Target, a bacterial DUF1330 domain-containing protein: MAKAYLISIYSEIHDTEKLKAYAADALPALQAHGATPLARGSEIVSKEGNKPLRAVVMEFDSMEAAKKAYGSEEYKGALAKLEGGVERQLFLIEGL

Starting minibinder: SNPSEDEREARRVLARIMELVEEVRAGRGSPEIEAEILRLLKRYHELMTRVIASLEDPELRREYKEMLNEATVIVIEALDVPL

Predicted complex (target, then binder):
């Protein structure tokens, strides 16, 4: 079964308090569905395009697990705390 | 206040943020220190946003925005924000 990845690429961070509150709830919500952090931070060597401020890579055992985590009531509650606090691309991608 | 005053205050605020971040990095953090860092960072964002809005030169605006972003990510990493 192919793994899946939640990838978050931050381009703006307007409200660090909101980000912190979101993250405190979101990490356990994702981990309850098997998420494993693989990369997280701002030590980014940009090669093309705009350098992200911060990036996160989370691994799941399957796309089904990743979708379930993202759609969970716990994660939705965390997302509500983040509203308007950042600009980012967040997506799920299936592994090889 | 005017942009020159905002910029001077922003520099004082940043210096204080970095002092507190050093305490956290050295293992002397606390919930109270973390709350103060976040309060100061919010103030720094407010001041720098006004300073940036006052700049006509696009290169200066980018440079000041990078300074604001650097302070922001330094705090996020010092507080070990997990996502």
């Amino acid at each position: 079964m192919a793994k899946a990845y939640l990838i978050s690429i931050y381009s703006e961070i307007h409200d660090t308090e909101k980000l912190k509150a979101y993250a405190a709830d979101a990490l356990p919500a994702l981990q309850a569905h098997g998420a494993t952090p693989l990369a997280r931070g701002s030590e980014i060597v940009s090669k093309e395009g705009n350098k992200p401020l911060r990036a996160v890579v989370m691994e799941f055992d399957s796309m089904e697990a990743a979708k379930k985590a993202y759609g969970s009531e716990e994660y939705k509650g965390a997302l509500a705390k983040l509203e308007g606090g950042v600009e980012r691309q967040l997506f799920l991608i299936e592994g090889l | 206040s005017n942009p020159s005053e905002d910029e001077r205050e922003a520099r004082r605020v940043l210096a204080r943020i970095m002092e507190l971040v050093e305490e956290v990095r050295a293992g002397r953090g606390s919930p109270e220190i973390e709350a103060e860092i976040l309060r100061l960072l919010k103030r720094y964002h407010e001041l720098m946003t006004r300073v940036i809005a006052s700049l006509e030169d696009p290169e200066l605006r980018r440079e000041y925005k990078e300074m604001l972003n650097e302070a922001t990510v330094i705090v996020i990493e010092a507080l070990d924000v997990p996502l």

All structures and changes in binding described here are computed, not measured.

Q: The starting design is the first reference, or running best. What does V81->D/P82->E/L83->I do in its C-terminal loop?

A: Predicted affinity falls steeply. The original tail lies against target K20, Y22, A23, A26, L27 and M58, and its backbone hydrogen-bonds to target R40 and R54. The variant cannot be placed reliably, but two acidic side chains plausibly suit this largely nonpolar patch poorly.

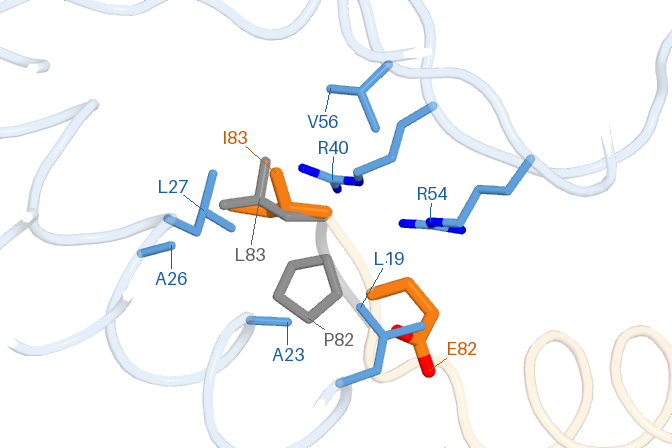
Binder L83->I/P82->E near target A23, L27, R40 and R54, with old side chains gray, new ones orange and target residues blue. In every panel, a dashed line is a polar contact in that particular model; a bond that most other predictions lack is treated as absent in the text.

Q: How does T72->I/E77->K/V81->W, in helix 3 and the tail, fare?

A: It is a far poorer predicted binder. In the reference, T72 touches target I13, E77 hydrogen-bonds to target S42, and V81 rests on target K20. No dependable complex emerges, so lost hydrogen bonds and an oversized tryptophan are only possible causes.

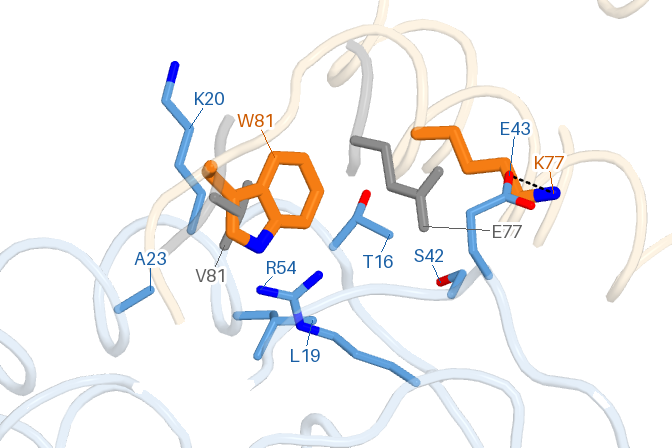
Binder V81->W/E77->K beside target L19, K20, S42 and R54.

Q: What about V73->L/I74->T/P82->Q in the same region?

A: Predicted affinity increases, and this becomes the reference. L73 keeps valine's contacts with target S42 and L53, while position 74 makes no lasting contact either way. Q82 trades packing against target A23 for target R40. Binder E34 and K42, in helix 2, gain salt bridges to target K20 and E17, respectively. The binder may settle differently, but no single substitution can be credited.

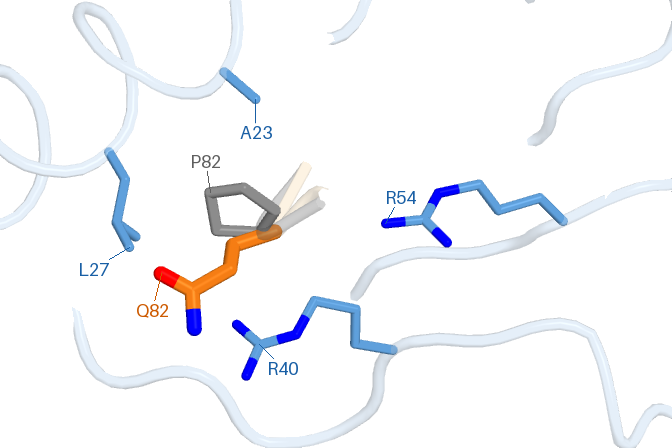
Binder P82->Q among target A23, L27, R40 and R54.

Q: What follows from K42->I/T72->N/L73->I, across helices 2 and 3?

A: Predicted binding is much weaker. I42 cannot form lysine's salt bridge to target E17, and I73 loses touch with target S42. N72 adds hydrogen bonds to target I13 and T16, apparently too little to compensate.

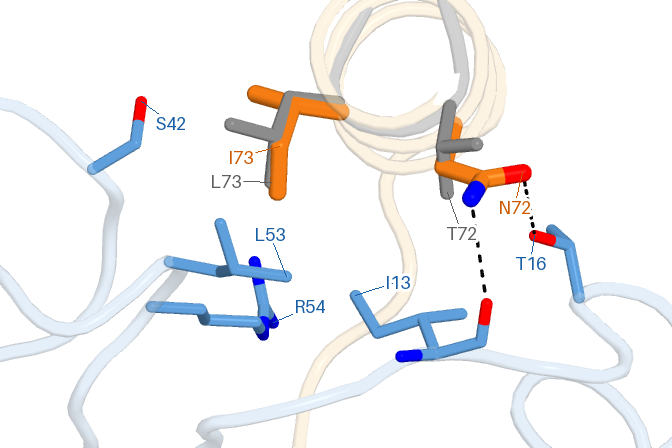
Binder L73->I/T72->N with target I13, T16, S42 and L53.

Q: How does a trial of K42->R/Q82->M/L83->R turn out?

A: Predicted affinity decreases sharply. The variant has no trustworthy placement, so its contacts are unknown. The reference's L83 nestles among target Y22, A23, A26, L27, L30 and M58, a hydrophobic pocket where burying a charged arginine would probably be costly.

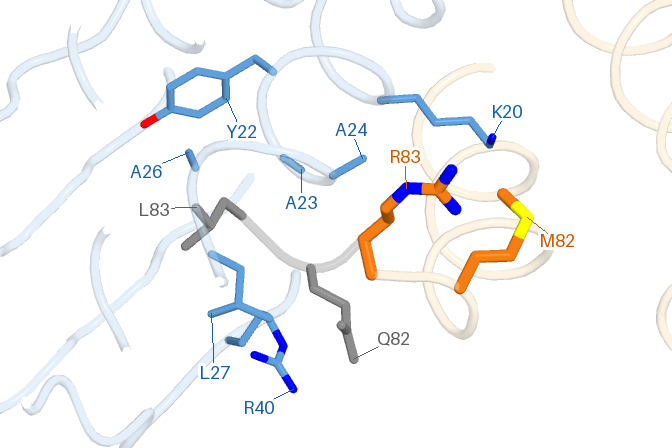
Binder L83->R/Q82->M, laid onto the earlier design's pose, near target Y22, A23, L27 and R40.

Q: What does L38->H/L41->Q/K42->R, all in helix 2, do?

A: It gives a better predicted binder, and all three substitutions join the reference. The leucines only leaned against the target around T16. Now H38 hydrogen-bonds to target T16 and the E17 backbone, and Q41 to target T16 and the H14 and T16 backbones. R42 keeps the salt bridge to target E17 and reaches D15, while binder H45 gains a hydrogen bond to target H14. Polar side chains likely suit this start of a target helix, where backbone groups are exposed.

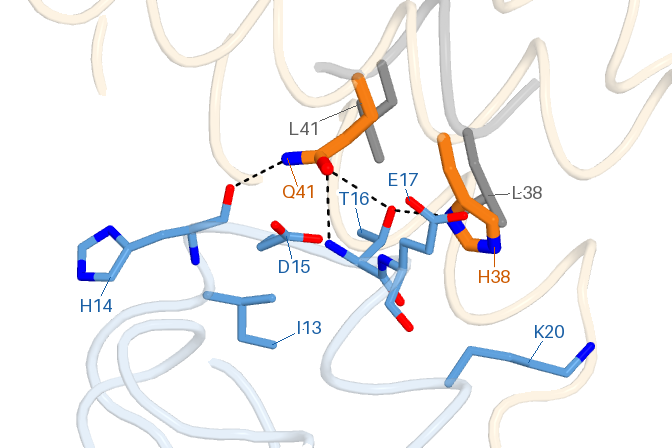
Binder L38->H/L41->Q facing target H14, D15, T16 and E17.

Q: What happens with three tyrosines, L73->Y/V81->Y/Q82->Y?

A: The set is predicted to be very harmful. The tail still forms hydrogen bonds, but Y73 loses target L53, and binder I76 parts from target I13 and T16. The bulky rings may keep helix 3 from seating closely.

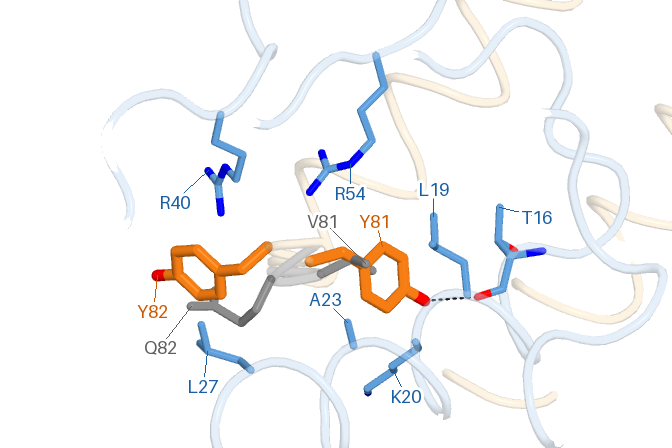
Binder V81->Y/Q82->Y near target T16, K20, L27, R40 and R54.

Q: And K65->E/Q82->F/L83->M, in helix 3 and the tail?

A: Predicted affinity falls a long way. Reversing the charge at binder position 65 removes the salt bridge to target E12, and F82 lies against target R40 instead of L27. M83 keeps leucine's pocket contacts and adds target L30, so the contacts point more toward the other two substitutions.

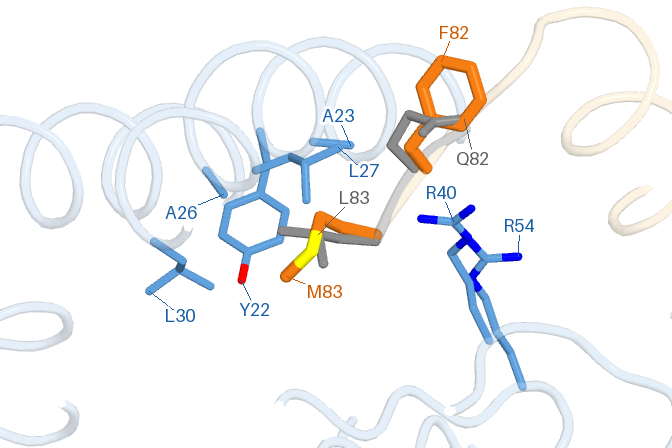
Binder L83->M/Q82->F among target Y22, L27, L30 and R40.

Q: How does H38->W/L73->M/L83->Q compare with the reference?

A: Its predicted binding is far weaker. No reliable complex is available to show why. Tryptophan may not reproduce H38's hydrogen bonds to target T16 and E17, and Q83 offers a polar amide to a hydrophobic pocket.

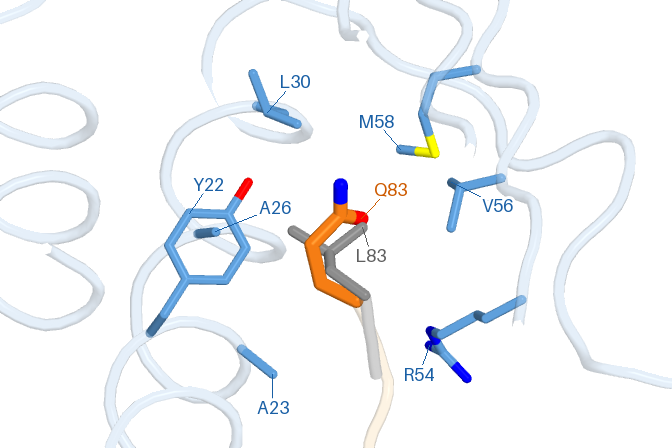
Binder L83->Q with target Y22, A23, A26, L30 and M58.

Q: What comes of E34->D/H38->L/Q82->K, in helix 2 and the tail?

A: Predicted affinity decreases. The shorter D34 no longer bridges to target K20, and L38 offers packing without hydrogen bonds. Binder Q41 also loses its bonds to target H14 and T16. K82 retains glutamine's contacts, which suggests that the cost lies in helix 2.

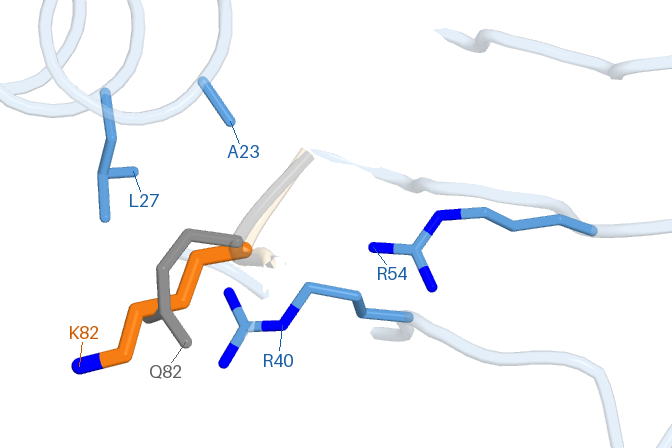
Binder Q82->K beside target A23, L27, R40 and R54.

Q: What is the effect of E34->I/H38->E/T72->D?

A: The result is a much poorer predicted binder. E38 takes over the salt bridge to target K20 that I34 cannot make, but it loses histidine's hydrogen bonds and sits near target E17, which probably repels it. D72 shifts from target I13 to T16, and binder Q41 gives up its bonds to the target backbone.

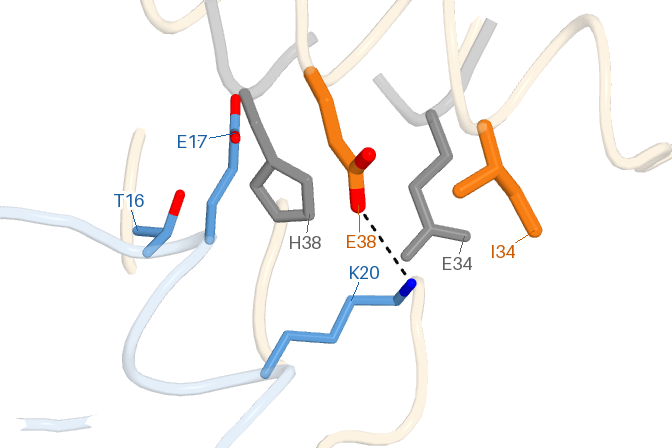
Binder H38->E/E34->I opposite target T16, E17 and K20.

Q: Within helix 3, what does N69->S/L73->R/L79->I do?

A: Predicted affinity drops greatly. The small S69 only grazes target L53, where asparagine had rested. R73 hydrogen-bonds to the backbone of target K51 and P52 but brings its positive charge close to that lysine. I79 adds packing against target K20 as binder V81 loses it. Repulsion and lost packing may outweigh the new bonds.

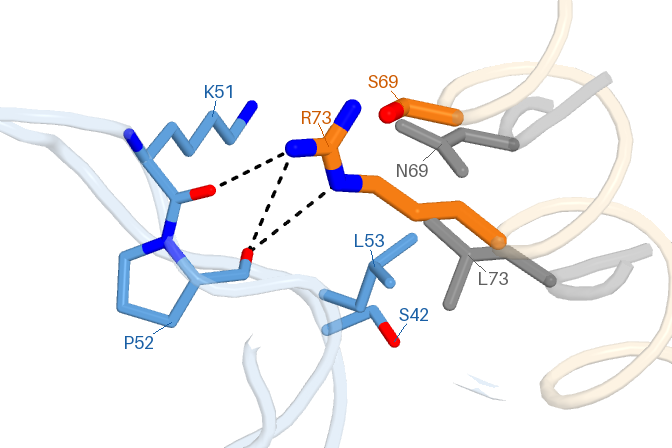
Binder L73->R/N69->S near target S42, K51, P52 and L53.

Q: Where does H38->F/T72->G/V75->Y lead?

A: It leads to far weaker predicted binding. F38 covers target T16, E17 and K20, but its ring cannot supply histidine's hydrogen bonds. In helix 3, Y75 meets target T16 as valine did, while G72 scarcely reaches target I13. Glycine may also destabilize the helix.

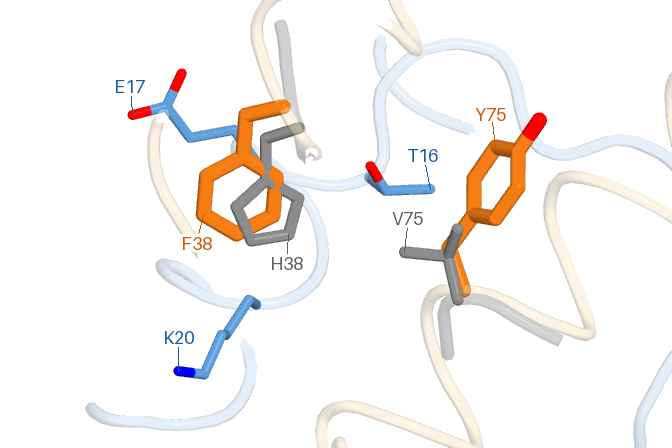
Binder H38->F/V75->Y with target T16, E17 and K20.

Q: How does E7->L/K65->Q/L73->N, in helices 1 and 3, perform?

A: This trial is predicted to be harmful. Binder position 7 has no persistent target contact before or after. Neutral Q65 loses the salt bridge to target E12, and N73 replaces packing against target L53 with a hydrogen bond to its backbone. Either change could contribute.

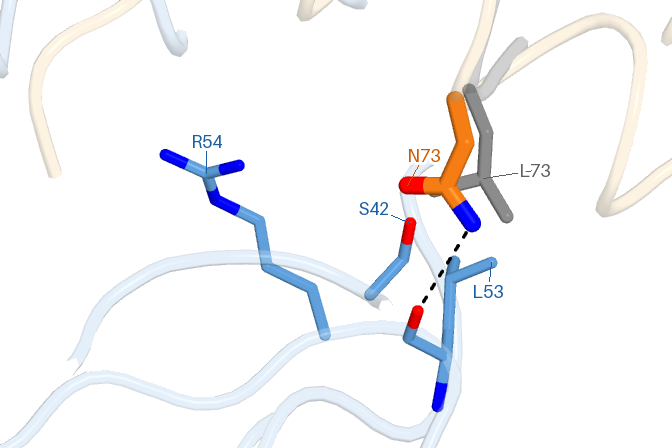
Binder L73->N beside target S42, L53 and R54.

Q: What if the substitutions are N69->G/Q82->D/L83->E?

A: Predicted affinity falls sharply. D82 gains a salt bridge to target R54, but E83 leaves the pocket, as might be expected of a carboxylate in nonpolar surroundings. G69 keeps hardly any contact with target L53. The new charge pair apparently cannot replace the lost packing.

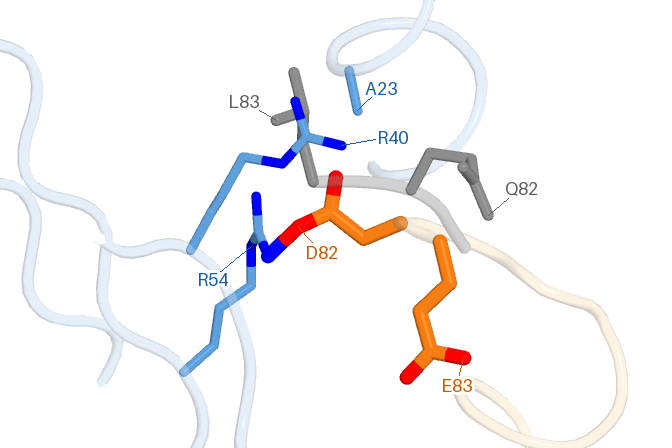
Binder L83->E/Q82->D near target A23, R40 and R54, with the old binder laid onto the new pose.

Q: What does R42->I/K65->A/L83->A bring?

A: It makes a far poorer predicted binder. I42 still touches target D15, but the salt bridges to target E17 and E12 are both gone. A83 keeps its backbone bond to target R54 and its contact with target Y22 and A23, yet falls short of A26 and L27, probably leaving the pocket underfilled.

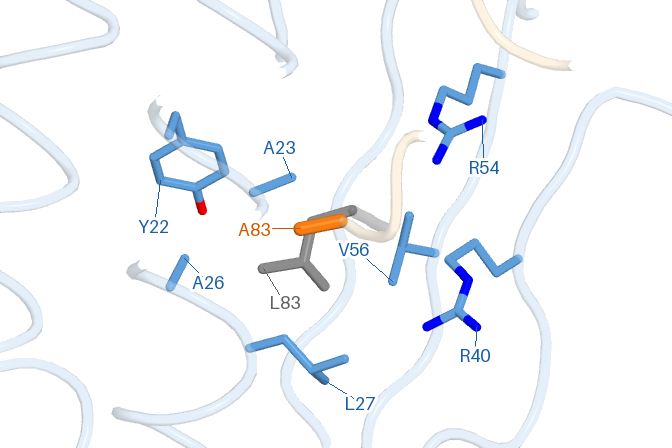
Binder L83->A among target Y22, A23, A26, L27 and R54.

Q: What happens when H38->L/L73->V/Q82->P restores three starting residues?

A: Predicted binding becomes much weaker. V73 and P82 keep the target partners of the residues they replace. L38 lacks histidine's hydrogen bonds, and binder Q41 again loses its own to target H14 and T16, hinting that H38 and Q41 work together. The contacts do not fully explain why this loss exceeds that of the earlier trial containing H38->L.

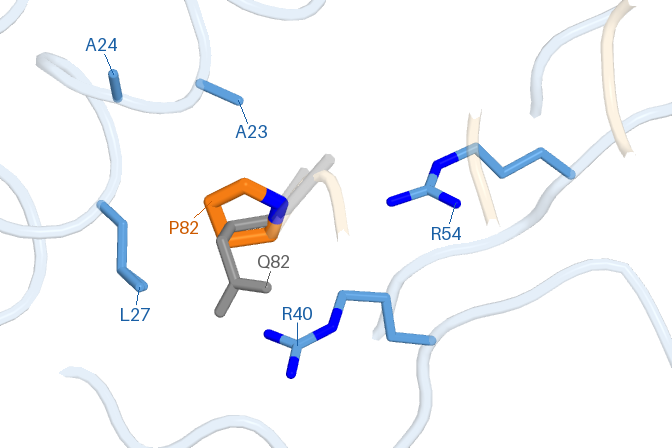
Binder Q82->P near target A23, L27, R40 and R54.

Q: Which design is best overall?

A: The one combining V73->L/I74->T/P82->Q with L38->H/L41->Q/K42->R is a far better predicted binder than the start, with a confidently modelled interface.

Its sequence: SNPSEDEREARRVLARIMELVEEVRAGRGSPEIEAEIHRLQRRYHELMTRVIASLEDPELRREYKEMLNEATLTVIEALDVQL

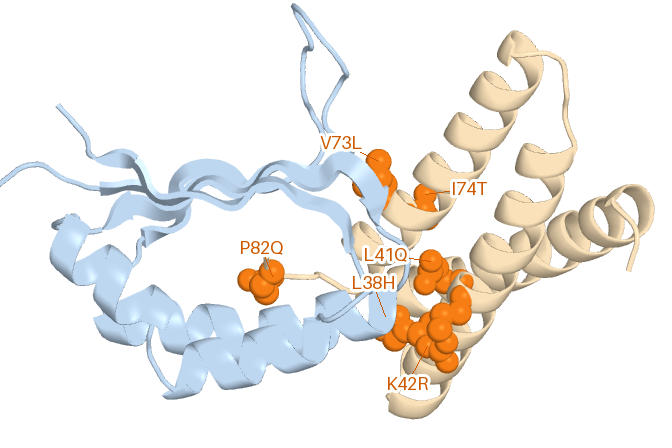
The whole final complex, with the target pale blue, the binder pale orange and side chains that differ from the start as orange spheres.

Q: What does this target want from a binder?

A: Substitutions always come in groups here, so preferences at single positions are inferences. In binder helix 2, the predictions favor hydrogen-bonding side chains, H38, Q41 and H45, facing target H14 through E17. They also favor complementary charges around them: binder E34, R42 and K65 opposite target K20, E17 and E12, respectively.

In helix 3, they favor modestly sized, uncharged side chains: N69 and L73 against target L53, T72 against target I13, and V75 and I76 around target T16. In the tail, they favor compact V81, then Q82, and L83 in the pocket lined by target Y22, A23, A26 and L27, with the binder backbone bonded to target R40 and R54.

The predictions disfavor charged, polar or very small residues at binder position 83, and even isoleucine and methionine there appear only in poorer designs. They also argue against large aromatics at 81 and 82, glycine in helix 3, broken salt bridges, and like charges beside target E17 or K51.